Mutating a minibinder against a Campylobacter phospholipase D-like protein

The target is a phospholipase D-like domain-containing protein from Campylobacter, possibly just one domain of it: MELDISEGKILEVGEHKDYFLYALKNAKECVCIHSPWVRTNVLEGYQKELESTMARGVKVCIKYGLKPRNKLDKAPIDEESRVLFTRWSGKYPKHFISKTDNSHEKILICDSEFMIVGSFNWLSFAGVQKENEELRKESSSIVRNKDSIQKQREMFN

The starting design is a 90-residue minibinder: EDEEDEGLTPEERKEKREKRKEELRLEVLQESAKNIRKFMEEHSNASSESSKQEKSILRNPLEQLASEAEIVGPLPDVADTIRKGREFLQ

This is the structural model for those sequences.
Amino acid sequence: MELDISEGKILEVGEHKDYFLYALKNAKECVCIHSPWVRTNVLEGYQKELESTMARGVKVCIKYGLKPRNKLDKAPIDEESRVLFTRWSGKYPKHFISKTDNSHEKILICDSEFMIVGSFNWLSFAGVQKENEELRKESSSIVRNKDSIQKQREMFN
Amino acid sequence: EDEEDEGLTPEERKEKREKRKEELRLEVLQESAKNIRKFMEEHSNASSESSKQEKSILRNPLEQLASEAEIVGPLPDVADTIRKGREFLQ
């Protein structure tokens, strides 16, 4: 089934993973991901795809790091995820870019083809039904405007 | 799971988890510093405009290393790497 990337499409919570996987498989220039938090169980679920993307010579750019309001709150990234980021920085120094940004934004960009903006936490929420768990609703919208996409891509440099 | 965790009190399990986290933080610091030193060595003779852009790749990794080093506490090799990295980016 072909993915619908029409301008203004609203993604339901369960559709987000398909778009993320599509971007990782098909991007030719970059995949940019802004997630306020990074959790290892989610990051590891995309590890093979992320590594394959970088091995193809496509940049993976990650912004994260919404500061906790107090010292008792969890750090924005798990220690195991920092190990993975460090490994990727060493193995793919020109294709893995990460930076901290104290922002609650949630963005996925595939080249200049589409951008997804909404409420879905790309690297901390799996977005798939699990046993006896109610799946919380999240929504995002597709942006196709190339100038808007390029402006956002610049924020990941 | 790890069978050695059987018989541990809640306090002992928490202590084991915190020790593991500390080990991972040290691993990240040491590997990050190593990556930065390797990058600087590979780009040490560049002086053109295009090499300035390539050198800037180091900015975010260096800032992340410095931030984490403040939390963990100074290690001499990491501190030296941070100092040299800042000079490299000038």

The site comprises a target helix running from E79 to K91, a loop carrying P93 and K94, and a strand from F96 to S98. The binder's first helix lies against the target helix: K21, L24 and R25 meet E79, L24 and V28 cover V83, E31 touches T86, and N35 reaches G90. From its second helix, I57 rests on the target's K94 and Q64 hydrogen-bonds to S98.

All structures and binding changes here are computed from predicted interfaces, not measured. Each variant is made from, and compared with, the best design so far, called the reference. Mutations are always in the binder, and residues numbered 79 and above are the target's.

With Q64Y in place, the target is predicted to be engaged less well than by the reference. Glutamine, on the second helix, hydrogen-bonds to S98 and its backbone. Tyrosine lies instead against F85, T86 and S89 and bonds to the backbone of R82, while the binder's K21 loses E79. The ring finds new partners, but may be too bulky to sit here without disturbing the fit. Q64 stays.

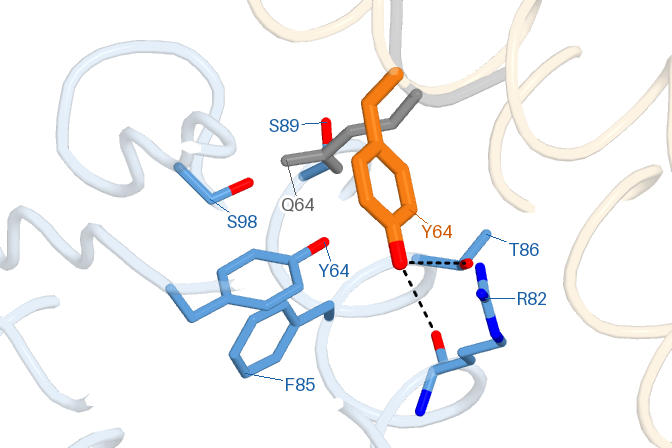
Q64Y near the target's own Y64, R82, F85, T86, S89 and S98, with the old binder laid onto the new pose, the old side chain gray, the new one orange and target residues blue. Only one of the repeated predictions is pictured each time, with dashes for its possible hydrogen bonds; the text goes by what most predictions agree on, which may be fewer bonds.

Carrying N35T, the binder is modelled to bind far worse than the reference. Asparagine hydrogen-bonds to the backbone of T86 and sits against G90, whereas with threonine no reliable bound arrangement emerges. Threonine branches at its beta carbon, which may suit this helical position poorly. The mutation is dropped.

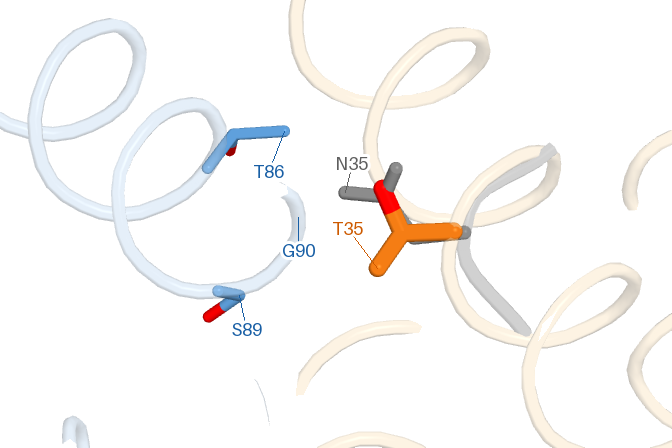
N35T beside target T86, S89 and G90, with the variant laid onto the earlier design's pose.

R25M/E54Y renders the binder far less potent in the prediction, and its placement becomes uncertain. R25, on the first helix, forms a salt bridge with E79 that neutral methionine cannot make, while E54, on the second, only grazes K94. The lost charge pair is the likelier cause, but the two changes cannot be separated. Neither is kept.

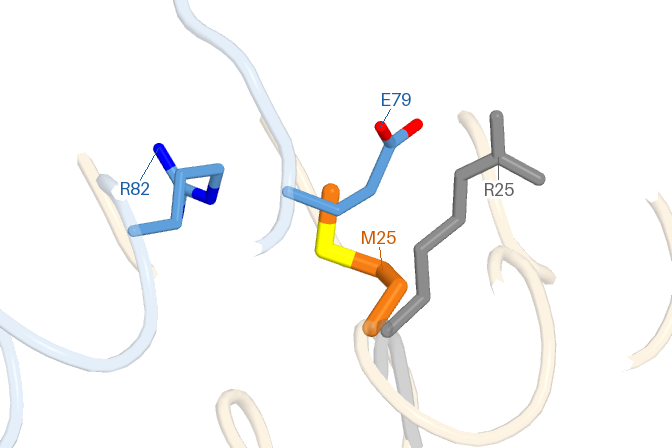
R25M near target E79 and R82, with the variant laid onto the earlier design's pose.

In comparison to the reference, the binder carrying E27D shows essentially no change in predicted affinity. This first-helix glutamate just brushes V83, and the shorter aspartate has no lasting contact, so there is apparently little to lose in this pose. The reference keeps E27.

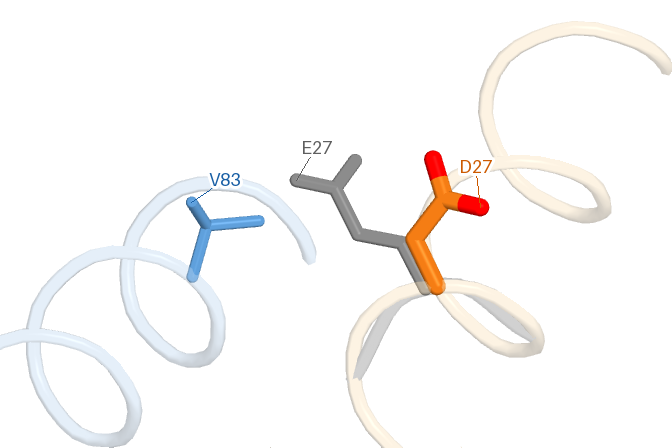
E27D and the target's V83.

The computed effect of N60Q on binding is favorable. Asparagine, on the second helix, only skims I97, S98 and K99. Glutamine, one methylene longer, hydrogen-bonds to the backbone of F96 and S98 and lies against I97. The extra reach probably lets its amide pair with the exposed edge of the strand. The pose also shifts: the binder's K21 trades E79 for a salt bridge with E80, R25 gains V83, and L24 leaves E79 and E80. This variant becomes the reference.

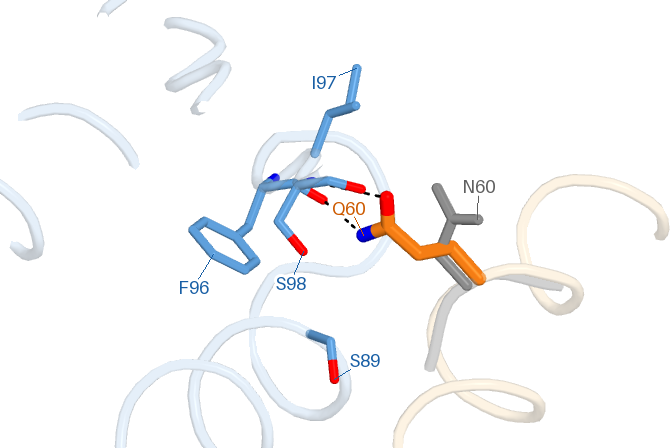
N60Q with target S89, F96, I97 and S98, the old binder laid onto the new pose.

With R25Y/E54D in place, the modelled binder engages the target far less well than the reference does. Tyrosine keeps arginine's contact with V83 but not its salt bridge to E79, and the binder's K21 no longer rests on E80. Neither acid at 54 holds a target contact. Both substitutions of R25 remove its charge, which suggests that the charge matters, although each comes with a change at 54. The pair is set aside.

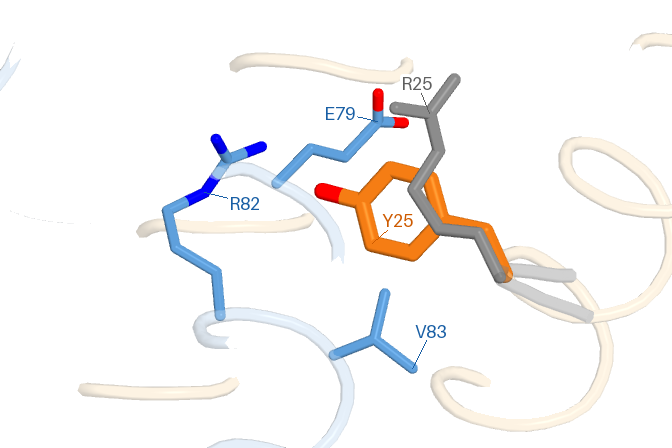
R25Y near target E79, R82 and V83.

Carrying N35T, now alongside Q60, the binder is expected to bind far worse than the reference. Here asparagine and threonine both simply sit against G90, so the contacts do not explain the loss. The bond to T86 is already absent in this reference, leaving threonine's branched shape as a possible common cause. N35 remains.

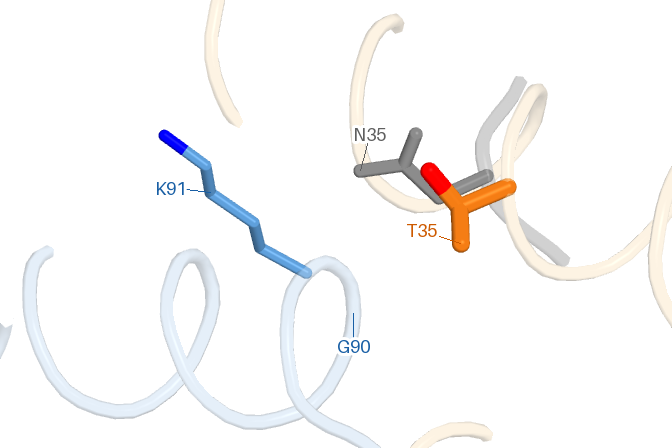
N35T beside target G90 and K91.

S32Y/E68V renders the binder much less potent by prediction, with no dependable pose. S32, on the first helix, is only just in contact with T86 and G90, and a tyrosine may not fit there. E68, on the second, lies against R82 and T86 and forms a salt bridge with R82, which valine cannot do. Either mutation could be responsible, and both are dropped.

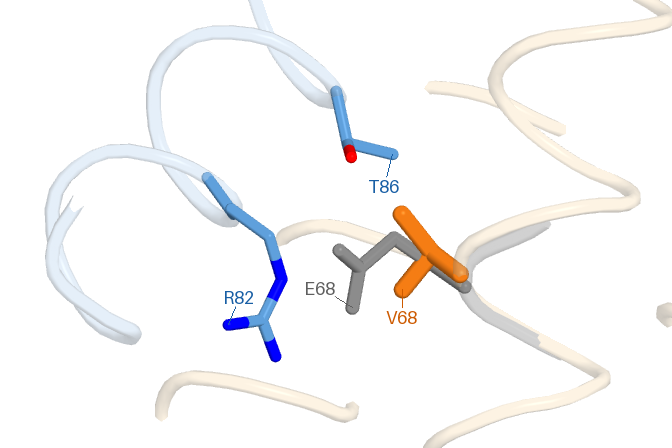
E68V near target R82 and T86, with the variant laid onto the earlier design's pose.

Compared with the reference, the binder carrying E31Q shows a large loss of predicted affinity. In the reference, this first-helix glutamate forms a salt bridge with R87. Glutamine still touches R87, and T86 too, but the pose shifts: the binder's L24 settles onto E79, E80 and V83, while K21 loses E80 and R25 loses V83. Since the two side chains are nearly the same shape, the negative charge seems to be what counts. E31 is retained.

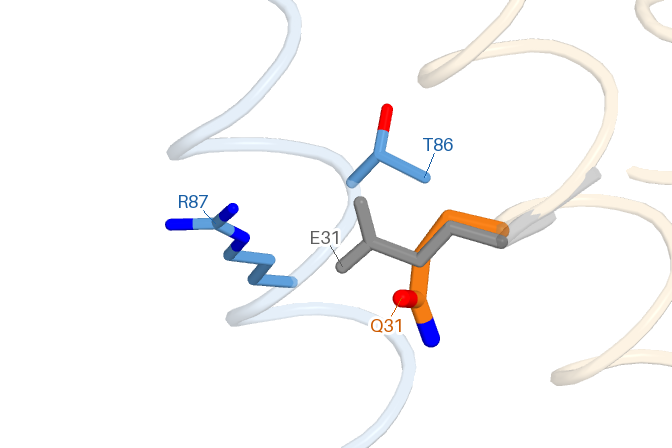
E31Q with target T86 and R87, the old binder laid onto the new pose.

The modelled effect of L24F on binding is favorable. Leucine, on the first helix, hardly reaches R87, whereas phenylalanine lies against both V83 and R87. A broad ring plausibly covers the valine and the arginine's aliphatic stem better. On the binder's second helix, Q60 and Q64 also gain contacts with S89. F24 joins Q60 in the new reference.

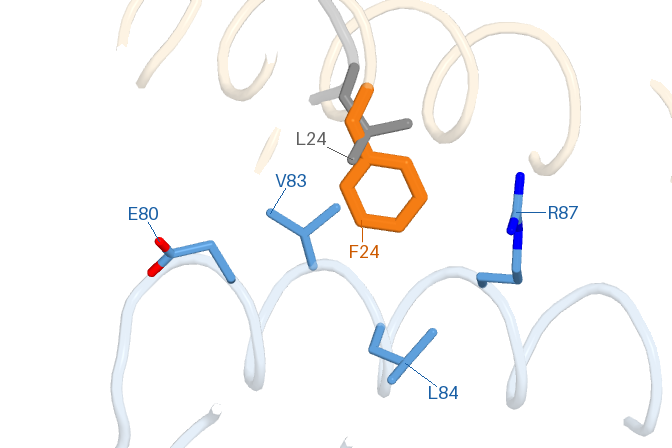
L24F among target E80, V83, L84 and R87.

With E31R in place, the target is predicted to be engaged far less well, and no convincing complex is found. The salt bridge partner of R87 is replaced by another positive charge, which would be expected to repel it. Together with E31Q, this argues for an acid at 31, and the glutamate stays.

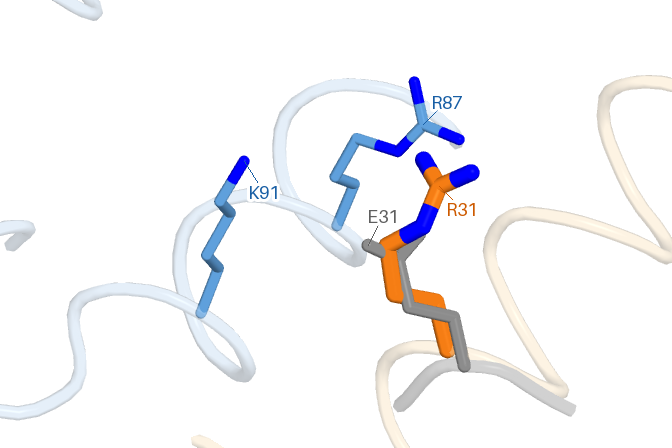
E31R near target R87 and K91, with the variant laid onto the earlier design's pose.

Carrying F24W, the binder is computed to bind much like the reference. Tryptophan keeps V83 and exchanges R87 for E80 and L84. Meanwhile the binder's E27 loses a salt bridge it has by now formed with R87, and Q60 loses S89. The gains and losses may simply cancel, so either ring seems acceptable. F24 is kept.

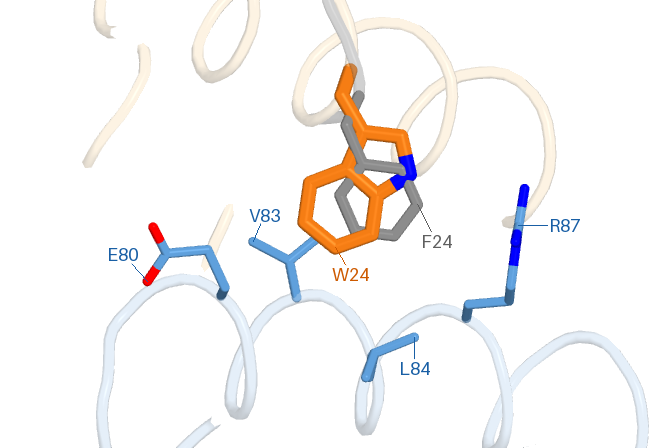
F24W among target E80, V83, L84 and R87.

Q64L/I71K renders the binder more potent in the prediction. Leucine keeps glutamine's packing against T86 but gives up hydrogen bonds to S89, S98 and the T86 backbone, while the binder's Q60 gains a bond to S98. Leucine, smaller than the tyrosine tried earlier, may fit neatly and leave that serine to Q60. Further along the second helix, I71 only grazes R82, and lysine puts a like charge near it, which hardly explains a gain. Neither mutation can be credited alone, and both enter the reference.

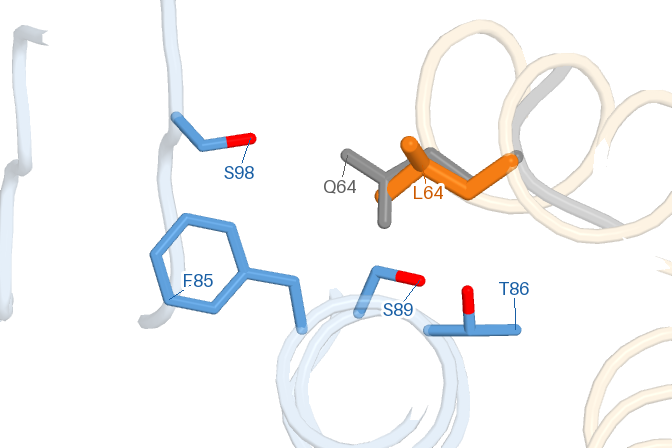
Q64L with target F85, T86, S89 and S98.

Relative to the reference, the binder carrying E68K shows a large loss of computed affinity and has no trustworthy pose. Glutamate's salt bridge with R82 gives way to a probable repulsion, with the binder's K71 already close by. This single change supports the idea that losing the acid also hurt S32Y/E68V. E68 stays.

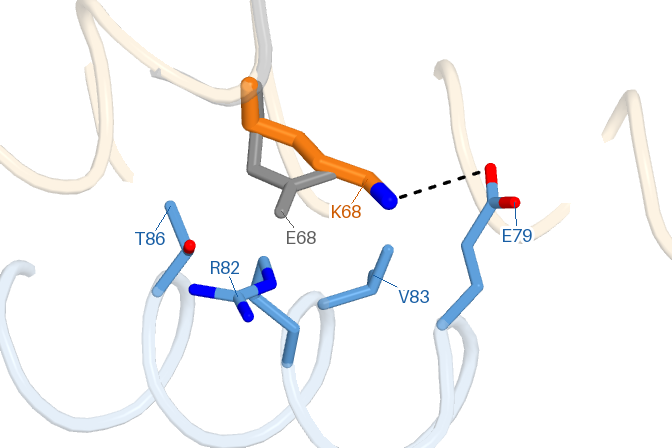
E68K near target E79, R82, V83 and T86.

The predicted effect of E27D/Q60S on binding is unfavorable. Aspartate loses glutamate's salt bridge with R87, and the binder's F24 also leaves that arginine. Serine loses all of glutamine's contacts, both the hydrogen bonds to F96 and S98 and the packing against S89 and I97. Like asparagine, it is probably too short. E27D was harmless earlier, but E27 had no salt bridge then, so both changes may contribute. Neither is adopted.

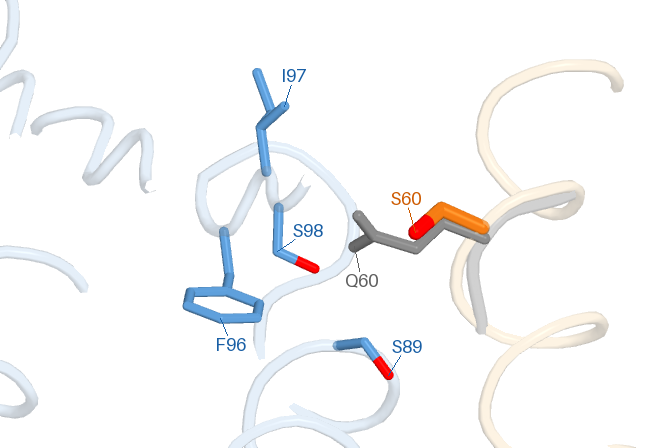
Q60S with target S89, F96, I97 and S98.

The best design overall carries L24F/N60Q/Q64L/I71K. It has a confidently modelled interface and is predicted to bind far better than the start: EDEEDEGLTPEERKEKREKRKEEFRLEVLQESAKNIRKFMEEHSNASSESSKQEKSILRQPLELLASEAEKVGPLPDVADTIRKGREFLQ

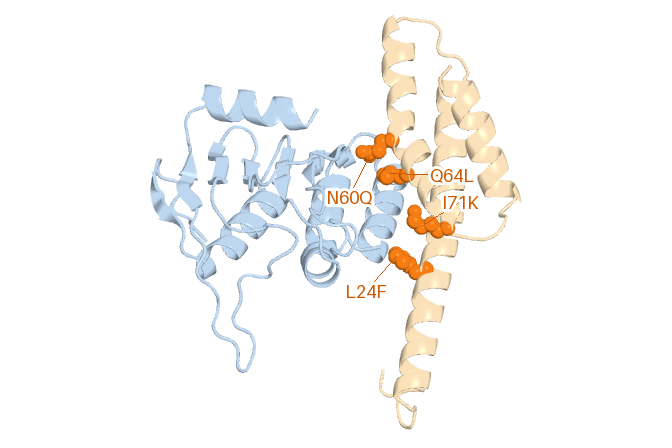
The final complex, with the target pale blue, the binder pale orange and side chains that differ from the start as orange spheres.

For this target, the predictions favor a binder that complements the charges along the helix. The clearest preferences are for glutamate at binder positions 31 and 68, facing R87 and R82. Arginine at 25 opposite E79 also looks important, though it is never changed alone, and the binder's K21, E27 and E54 add salt bridges to E80, R87 and K94. Amid these charges, the patch around V83 and L84 suits an aromatic ring at 24, with V28 alongside. At the strand, the models favor glutamine at 60, long enough to bond to the backbone of F96 and S98. Leucine at 64 against T86 is supported only in combination with K71. They disfavor neutralizing or reversing the charges at 25, 31 and 68, a short side chain at 60, tyrosine at 64, and threonine in place of the asparagine at 35, beside G90.